# Mutating an antibody against a CooT family nickel-binding protein

The target is a CooT family nickel-binding protein from Methanomassiliicoccales.

Target sequence: MCRSTVYMSTKEGVLELVQNAVRLNLEDDLLIIIDDVGERLELRNVRIQEVNLISNNIVLAKDPSEN

Starting Fv, with heavy (H:) and light (L:) chains each numbered sequentially: VH: EVQLVESGGGLVQPGGSLRLSCAASGFTLGIQIMNWVRQAPGKGLEWVGEIRNIVDGSTTHYAESVKGRFTISRDDSKNSLYLQMNSLKTEDTAVYYCARNDGQVPLRGIPQPGGPPWGQGTTVTVSS VL: DIVMTQTPLSLSVTPGQPASISCKSSQSLLYGGRDRYFNWVLQKPGQSPQRLIYETSNRASGVPDRFSGSGSGTDFTLKISRVEAEDVGVYYCMQHLRRMTFGQGTKLEIK

The predicted pose of the binder on its target:
């Protein structure tokens, strides 16, 4: 099973959010990231900026409509 | 295993200050939304405030009854949550709990506790 | 801002009989088509609150199958099919969609 590292793109650089992500569920504007031990991160108002299938890196960015 | 352990409760006079701590283990606290909840003697559960995750800018929000007197903060290097309580009143007497907003997800048939994790609480008594 | 209203506020039940507790939220708790932000919490005498039901209908670890949760949107129900002495305590409904707000609690006693 492929494991991905999930990052957030910020003005100050790239922030690592989740190592070893095994599932990303997108439900409307809710993104749920689950790692290989079942730990959960819920994010709203984010978009997937990049999925690198060679490096297994996923980069997220905040939606401008936060608030 | 996700665990939350509150500490720092005690007896304090009205007008005094107290700082509560919540040590988190089994997860990275700064990427989770965290809450303080309290229960006065013989009363129900009352939300005190939250600190949102780093993606949301770590913003804080408070119940009206404590706004301006209580401050929530987080120290990522210690994986710990804090509640600074100033200008304490007798009605602030309660057991204080920290709670993670979101629970874990069942995976590979391994039992999960289910639902938002809670600490065991720390008691604050405000009395002359 | 989401107000949770429980009924009844107290129950006295003969052992072996069923019990039912209702909770209504002032706003819909549906998000993404799911009622994932509604929970039941049990506080046994002298103890801290413990998780009972999460995401409306899922039993927390170690909770017997005589407990069941149901509902959607604004109306939620906790049922105990056969009450036992160990079920004594105060039951709170709780939402965590926006902040964490709680119902007033329902005290369950054995008759």
């Amino acid at each position: 099973m492929c494991r991905s590292t999930v990052y957030m793109s910020t003005k100050e650089g790239v922030l690592e959010l989740v190592q070893n992500a095994v599932r990303l569920n997108l439900e409307d504007d809710l993104l749920i990231i689950i790692d290989d031990v079942g730990e959960r991160l819920e994010l709203r108002n984010v978009r997937i900026q990049e999925v690198n299938l060679i490096s297994n890196n996923i980069v997220l960015a905040k939606d401008p409509s936060e608030n | 295993e996700v665990q939350l352990v509150e500490s720092g409760g005690g007896l304090v006079q009205p007008g005094g200050s107290l700082r509560l701590s919540c040590a988190a283990s089994g997860f990275t606290l700064g990427i989770q939304i965290m809450n303080w909840v309290r229960q006065a003697p013989g009363k129900g559960l009352e939300w005190v405030g939250e600190i949102r995750n780093i993606v949301d800018g770590s913003t804080t929000h408070y119940a009206e009854s404590v706004k301006g007197r209580f401050t929530i903060s987080r120290d990522d290097s210690k994986n710990s949550l804090y509640l600074q309580m100033n200008s304490l009143k007798t009605e602030d007497t309660a057991v204080y709990y920290c709670a993670r907003n979101d629970g874990q997800v069942p995976l590979r048939g391994i039992p999960q506790p289910g639902g938002p994790p809670w600490g065991q609480g720390t008691t604050v008594t405000v009395s002359s | 801002d989401i107000v949770m209203t429980q009924t009844p506020l107290s129950l006295s039940v003969t052992p072996g009989q069923p019990a039912s507790i209702s909770c209504k939220s002032s706003q819909s708790l549906l998000y993404g088509g799911r009622d994932r932000y509604f929970n039941w919490v049990l506080q046994k005498p002298g103890q801290s609150p413990q998780r009972l039901i999460y995401e409306t209908s899922n039993r927390a670890s170690g909770v017997p199958d005589r407990f069941s949760g149901s509902g959607s949107g604004t109306d939620f129900t906790l049922k105990i099919s056969r009450v036992e002495a160990e079920d004594v305590g105060v039951y709170y409904c709780m939402q965590h969609l926006r902040r964490m707000t709680f119902g007033q609690g329902t005290k369950l006693e054995i008759k």

All structures and binding effects here are model predictions, and experiments might show something different.

## Trial 1: H:G103D

H:G103D gives a better predicted binder than the starting design and becomes the parent. The CDR-H3 glycine only grazes the target's Arg40, while the aspartate sits near the like-charged Glu42, which does not explain the gain. Changes elsewhere in the loop may: H:Asp102 gains a hydrogen bond to the target's Glu42 backbone, and H:Ile110 settles against Val37. In exchange, H:Gln104 and H:Val105 lose hydrogen bonds to the target's Glu39 and Gly38, and H:Val105 leaves Ile34.

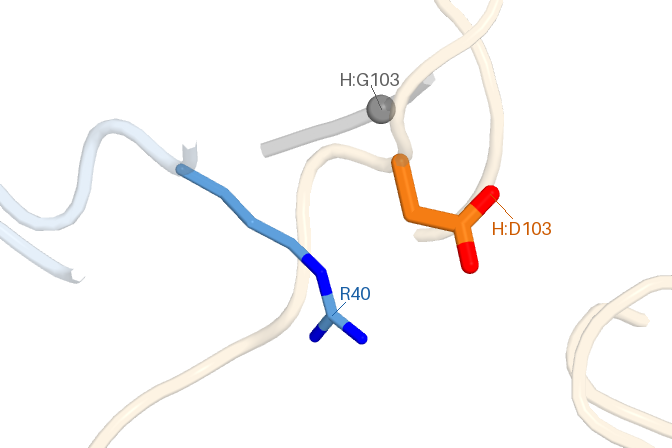
H:G103D, with the old residue in gray, the new side chain in orange and the target's Arg40 in blue. Each close-up shows one of several predicted models, with close polar atoms joined by dashes; the text counts only contacts that most of the models share.

## Trial 2: L:R36H

The L:R36H variant is a poorer predicted binder, so the parent stays. In CDR-L1, L:Arg36 forms a salt bridge with the target's Glu27 and leans on Leu30, though it lies near the positive Arg40. Histidine, shorter and mostly neutral, makes no lasting contact, and the antibody shifts position. The arginine's contacts apparently outweigh any repulsion.

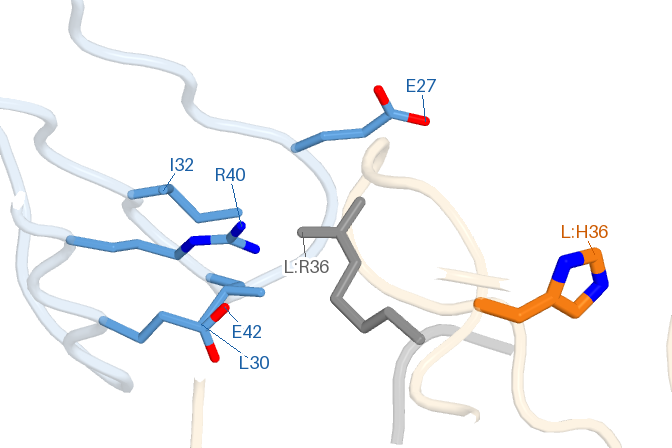
L:R36H beside the target's Glu27, Leu30 and Arg40.

## Trial 3: H:F27L/H:R100N/L:R36S/L:L97I

H:F27L/H:R100N/L:R36S/L:L97I is a far poorer predicted binder and is dropped. In the parent, H:Arg100 and L:Arg36 form salt bridges with the target's Glu39 and Glu27, H:Phe27 brushes Glu39, and the L:Leu97 backbone hydrogen-bonds to Arg44. The variant cannot be placed reliably on the target. Removing both arginines is a plausible cause, but no mutation is isolated.

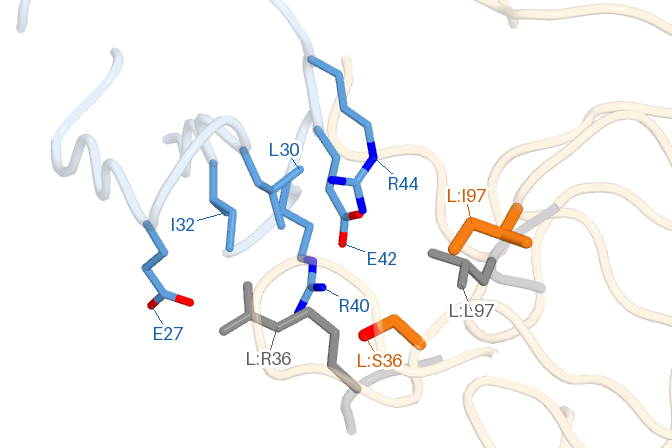
L:R36S/L:L97I with the target's Glu27, Leu30 and Arg44.

## Trial 4: H:L107W

With H:L107W, the design is a far poorer predicted binder, and the leucine stays. This CDR-H3 residue makes only glancing contact with the target's Val22, Arg23 and Ile34, yet tryptophan leaves the binding geometry uncertain. Its large ring may not fit, or may reshape the loop.

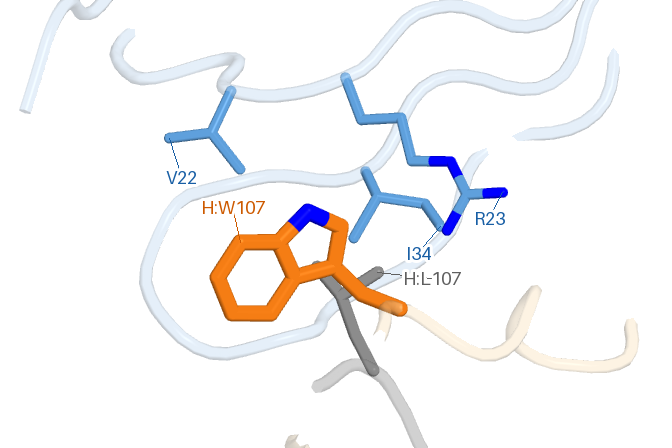
H:L107W laid onto the parent's pose, near the target's Val22, Arg23 and Ile34.

## Trial 5: H:I31M/H:L107I/L:R36Q/L:Y37S

H:I31M/H:L107I/L:R36Q/L:Y37S yields a much poorer predicted binder and is discarded. No dependable complex emerges, so only the old contacts offer clues. H:Ile31 rests on the target's Leu17 and Leu41, H:Leu107 is loosely engaged, and L:Tyr37 both lies against and hydrogen-bonds to the target's Glu42. Serine probably cannot reach that far, and glutamine at L:36 lacks the charge for the salt bridge.

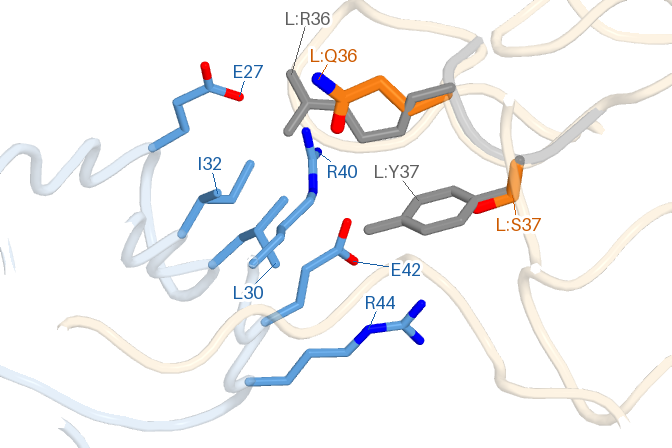
L:R36Q/L:Y37S overlaid on the parent's pose, with the target's Glu27, Arg40 and Glu42.

## Trial 6: H:Q32R/H:D102T/H:D103S/L:G32A

H:Q32R/H:D102T/H:D103S/L:G32A is a far better predicted binder and becomes the parent. In CDR-H1, H:Arg32 keeps the glutamine's hydrogen bond to the target's Arg40 backbone and adds contact with Leu41. L:Ala32 nestles against the target's Glu27 and Asp28, where glycine only skimmed Glu27.

In CDR-H3, neutral residues replace both aspartates near the target's Glu42. H:Thr102 gives up the hydrogen bond to that residue's backbone but lies against Arg40 and Glu42, while H:Ser103 just reaches Arg40. Less repulsion and new packing may together outweigh the contacts that H:Ile54 and H:Val55 lose with the target's Leu15 and Leu17. No single mutation can take the credit.

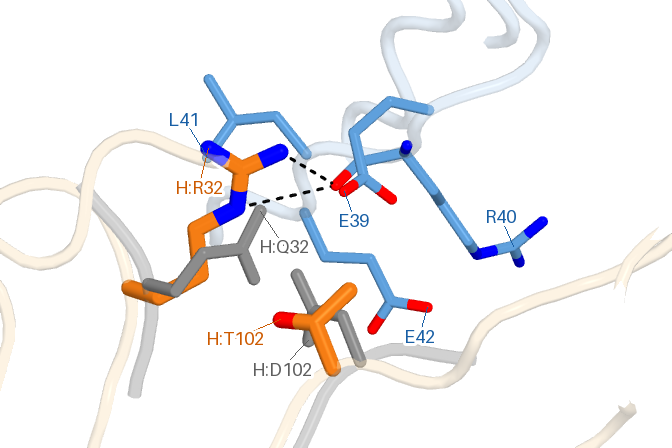
H:Q32R/H:D102T with the target's Glu39, Arg40, Leu41 and Glu42.

## Trial 7: H:G30R

H:G30R is about as good a predicted binder as the parent, which is kept. The CDR-H1 glycine has no stable contact, and arginine merely brushes the target's Leu15 and Glu16, apparently too lightly to matter.

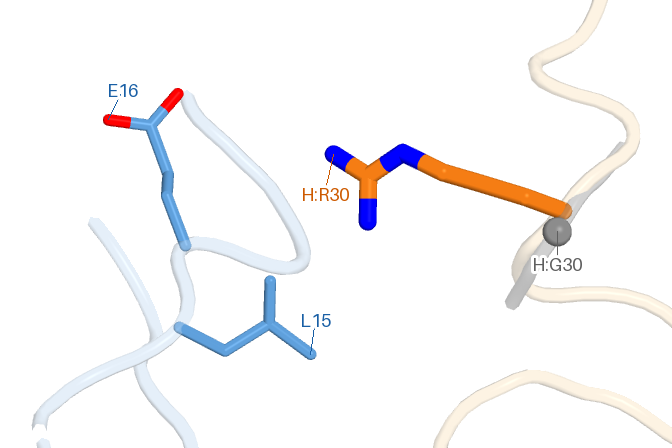
H:G30R near the target's Leu15 and Glu16.

## Trial 8: H:G26I/H:I31L/H:D56R/L:R98E

Combining H:G26I/H:I31L/H:D56R/L:R98E produces a far poorer predicted binder, which is set aside. Its placement is unresolved. In the parent, H:Gly26 and L:Arg98 make little or no contact, H:Ile31 covers the target's Leu17 and Leu41, and H:Asp56 in CDR-H2 forms a salt bridge with Lys62. Reversing the aspartate's charge could turn attraction into repulsion, though the other mutations may contribute.

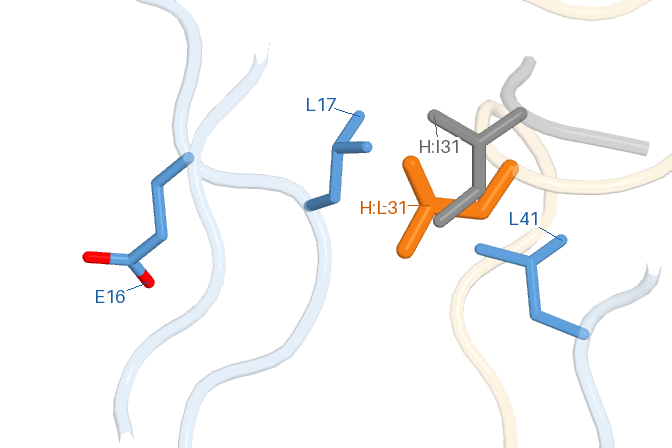
H:I31L with the target's Glu16, Leu17 and Leu41.

## Trial 9: L:R34Y/L:R36H/L:Y37W/L:L97W

L:R34Y/L:R36H/L:Y37W/L:L97W is a much poorer predicted binder and goes no further. The parent's residues here meet the target's Glu27, Glu42 and Arg44, whereas the variant has no trustworthy fit. It removes two arginines near Glu27 and repeats the unfavorable L:R36H, and its tryptophans may crowd the surface.

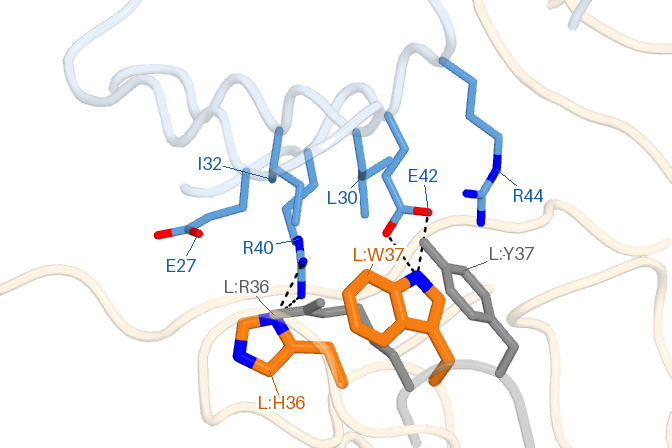
L:R36H/L:Y37W with the target's Glu27, Arg40, Glu42 and Arg44.

## Trial 10: L:E55W

L:E55W makes a far poorer predicted binder and is not kept. In CDR-L2, tryptophan lies against the target's Arg40, which glutamate only grazed, while L:Ala32 loses contact with the target's Asp28. The glutamate forms a salt bridge with Arg40 in the starting design, so its charge may still help at longer range.

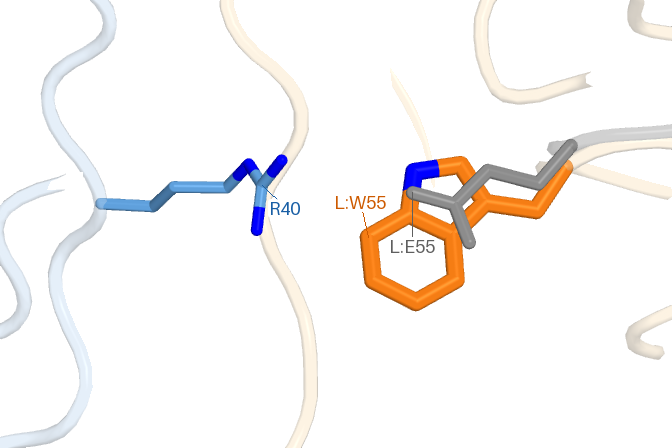
L:E55W beside the target's Arg40.

## Trial 11: H:D56Q

The H:D56Q variant is a far poorer predicted binder, so the aspartate remains. Glutamine is polar but neutral and cannot reproduce the salt bridge to the target's Lys62, and the complex is no longer modelled reliably. This suggests that the negative charge matters, in line with trial 8.

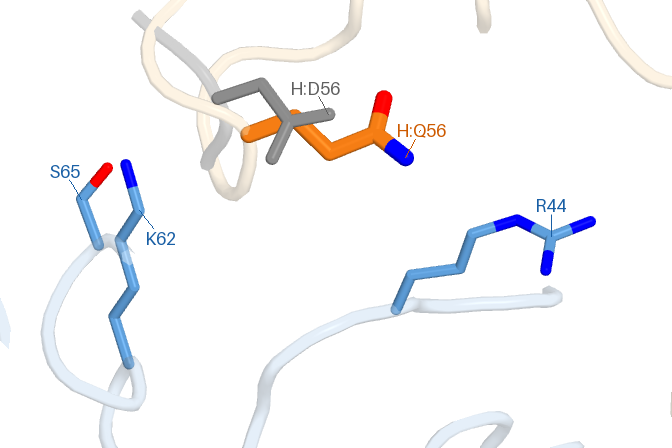
H:D56Q with the target's Arg44, Lys62 and Ser65.

## Trial 12: H:R32G

H:R32G results in a much poorer predicted binder and is rejected. It deletes the side chain that hydrogen-bonds to the target's Arg40 backbone and rests on Leu41, and no clear binding mode remains. Glycine may also loosen CDR-H1.

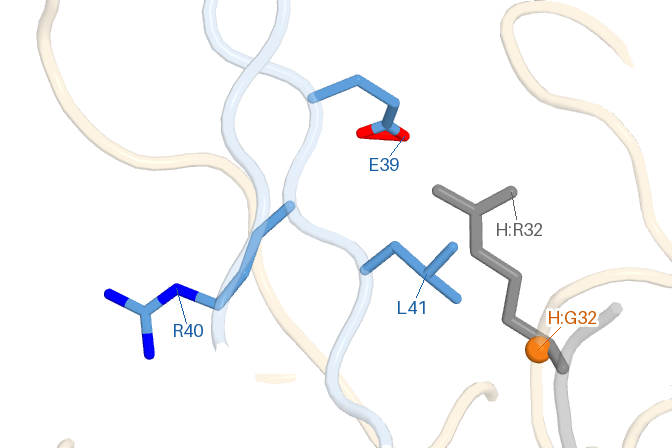
H:R32G with the target's Glu39, Arg40 and Leu41.

## Trial 13: H:V105Y

With H:V105Y, the antibody is a far poorer predicted binder, and the parent stands. Both valine and tyrosine at this CDR-H3 position sit against the target's Arg40. L:Ala32 loses touch with the target's Asp28, but the contacts do not explain so large a drop.

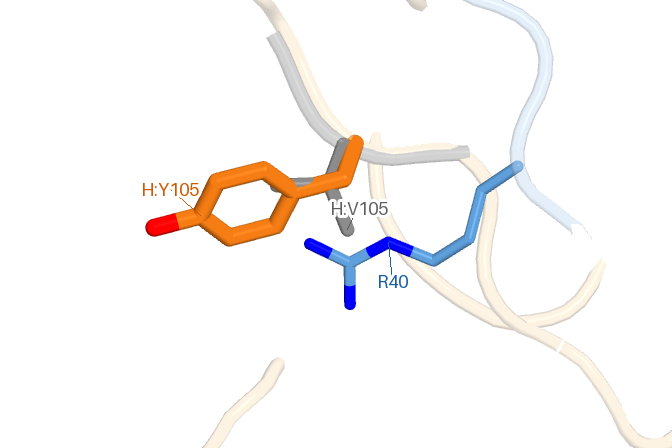
H:V105Y next to the target's Arg40.

## Trial 14: L:Y31R

L:Y31R is a far poorer predicted binder and is dropped. The CDR-L1 tyrosine hydrogen-bonds to the target's Asp29 and lies across Leu30 and Arg44. Arginine holds none of these, perhaps because it lacks the ring and is repelled by Arg44. The loss spreads: L:Ala32 and L:Tyr37 lose packing with the target's Asp28 and Glu42, and L:Leu97 loses its backbone hydrogen bond.

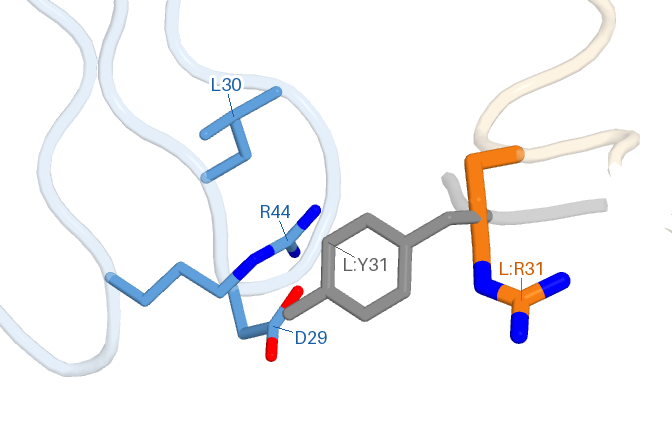
L:Y31R with the target's Asp29, Leu30 and Arg44.

## Trial 15: H:G30R/H:I31L/H:I110S/H:Q112R

H:G30R/H:I31L/H:I110S/H:Q112R gives a poorer predicted binder, leaving the parent in place. H:Leu31 keeps the target's Leu17 but loses Leu41, and H:Ser110 gives up the isoleucine's contacts with Val37 and Gly38. H:Arg112 preserves the hydrogen bond to the target's Val37 backbone, and H:Arg30 again hardly engages. Elsewhere, H:Leu107 gains the target's Gly38 and L:Ala32 loses Asp28. Since H:G30R alone changes little, reduced packing at H:31 and H:110 is a reasonable suspect.

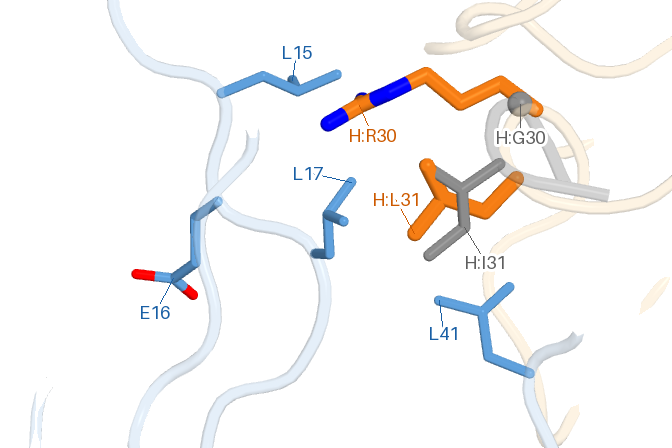
H:G30R/H:I31L with the target's Leu15, Glu16, Leu17 and Leu41.

## Trial 16: H:I31W/H:R32Y/L:R36I/L:R98S

H:I31W/H:R32Y/L:R36I/L:R98S is a much poorer predicted binder and is discarded. Its orientation on the target is uncertain. Two aromatic rings may disrupt the fit of CDR-H1 against the target's Leu17, Arg40 and Leu41, and L:Ile36 cannot form a salt bridge with Glu27. These effects cannot be separated.

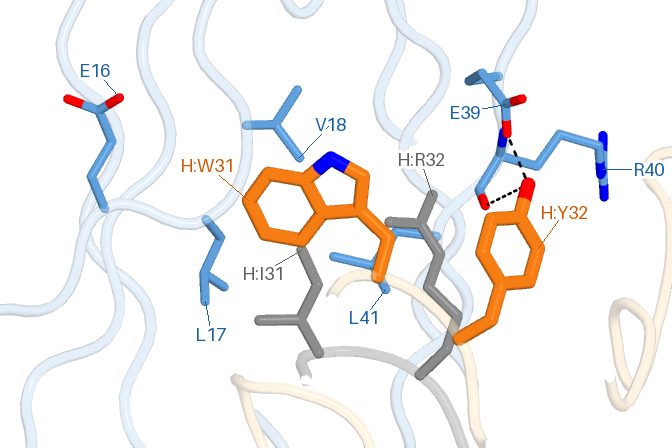
H:I31W/H:R32Y with the target's Leu17, Arg40 and Leu41.

## Trial 17: H:R100H

H:R100H leaves a far poorer predicted binder and is not adopted. The CDR-H3 arginine forms a salt bridge with the target's Glu39, which histidine scarcely reaches. As at L:36, histidine seems to lack the necessary length and charge.

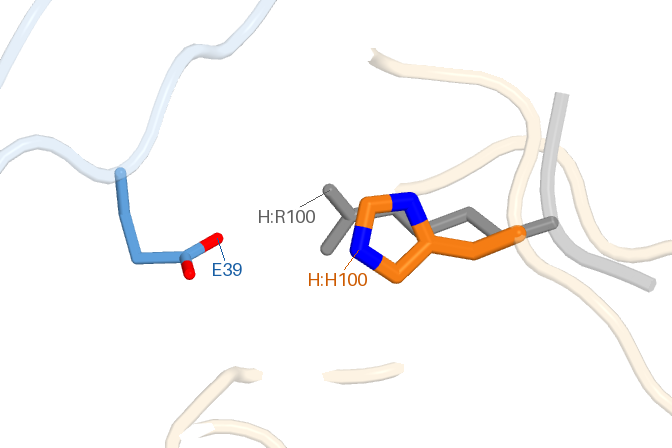
H:R100H beside the target's Glu39.

## The final design

The best design comes from trial 6 and differs from the start by H:Q32R/H:D102T/H:G103S/L:G32A, with serine replacing the aspartate from trial 1. It is a far better predicted binder than the starting design, although its interface is modelled with only moderate confidence.

Final sequence: VH: EVQLVESGGGLVQPGGSLRLSCAASGFTLGIRIMNWVRQAPGKGLEWVGEIRNIVDGSTTHYAESVKGRFTISRDDSKNSLYLQMNSLKTEDTAVYYCARNTSQVPLRGIPQPGGPPWGQGTTVTVSS VL: DIVMTQTPLSLSVTPGQPASISCKSSQSLLYAGRDRYFNWVLQKPGQSPQRLIYETSNRASGVPDRFSGSGSGTDFTLKISRVEAEDVGVYYCMQHLRRMTFGQGTKLEIK

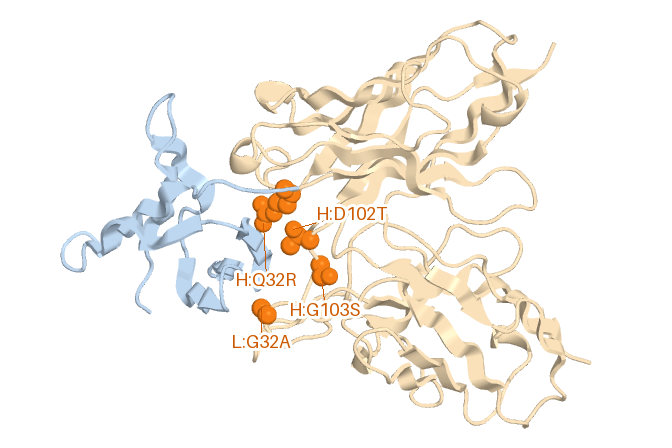
The final complex, with the target in pale blue, the antibody in pale orange and the side chains that differ from the start as orange spheres.

## What this target wants from a binder

The predictions favor a binder that follows the target from Val37 to Arg44. H:Arg32 and H:Gln112 supply long hydrogen-bond donors for its backbone, while H:Ile31, H:Val105 and H:Ile110 supply branched hydrophobic side chains. L:Tyr31 and L:Tyr37 combine ring packing with hydrogen bonds to the target's Asp29 and Glu42.

They also favor matched charges: H:Arg100 opposite the target's Glu39, L:Arg36 opposite Glu27 and H:Asp56 opposite Lys62, each supported by a single mutation. Small neutral residues at H:102, H:103 and L:32 are favored only as part of a group with H:Arg32, and aspartate at H:103 still beats glycine despite the nearby like charge.

The predictions argue against neutralizing those salt bridges, removing the H:32 side chain or putting arginine at L:31. They also disfavor tryptophan at H:107 or L:55 and tyrosine at H:105, so modest contact at a position should not be read as room for a large ring.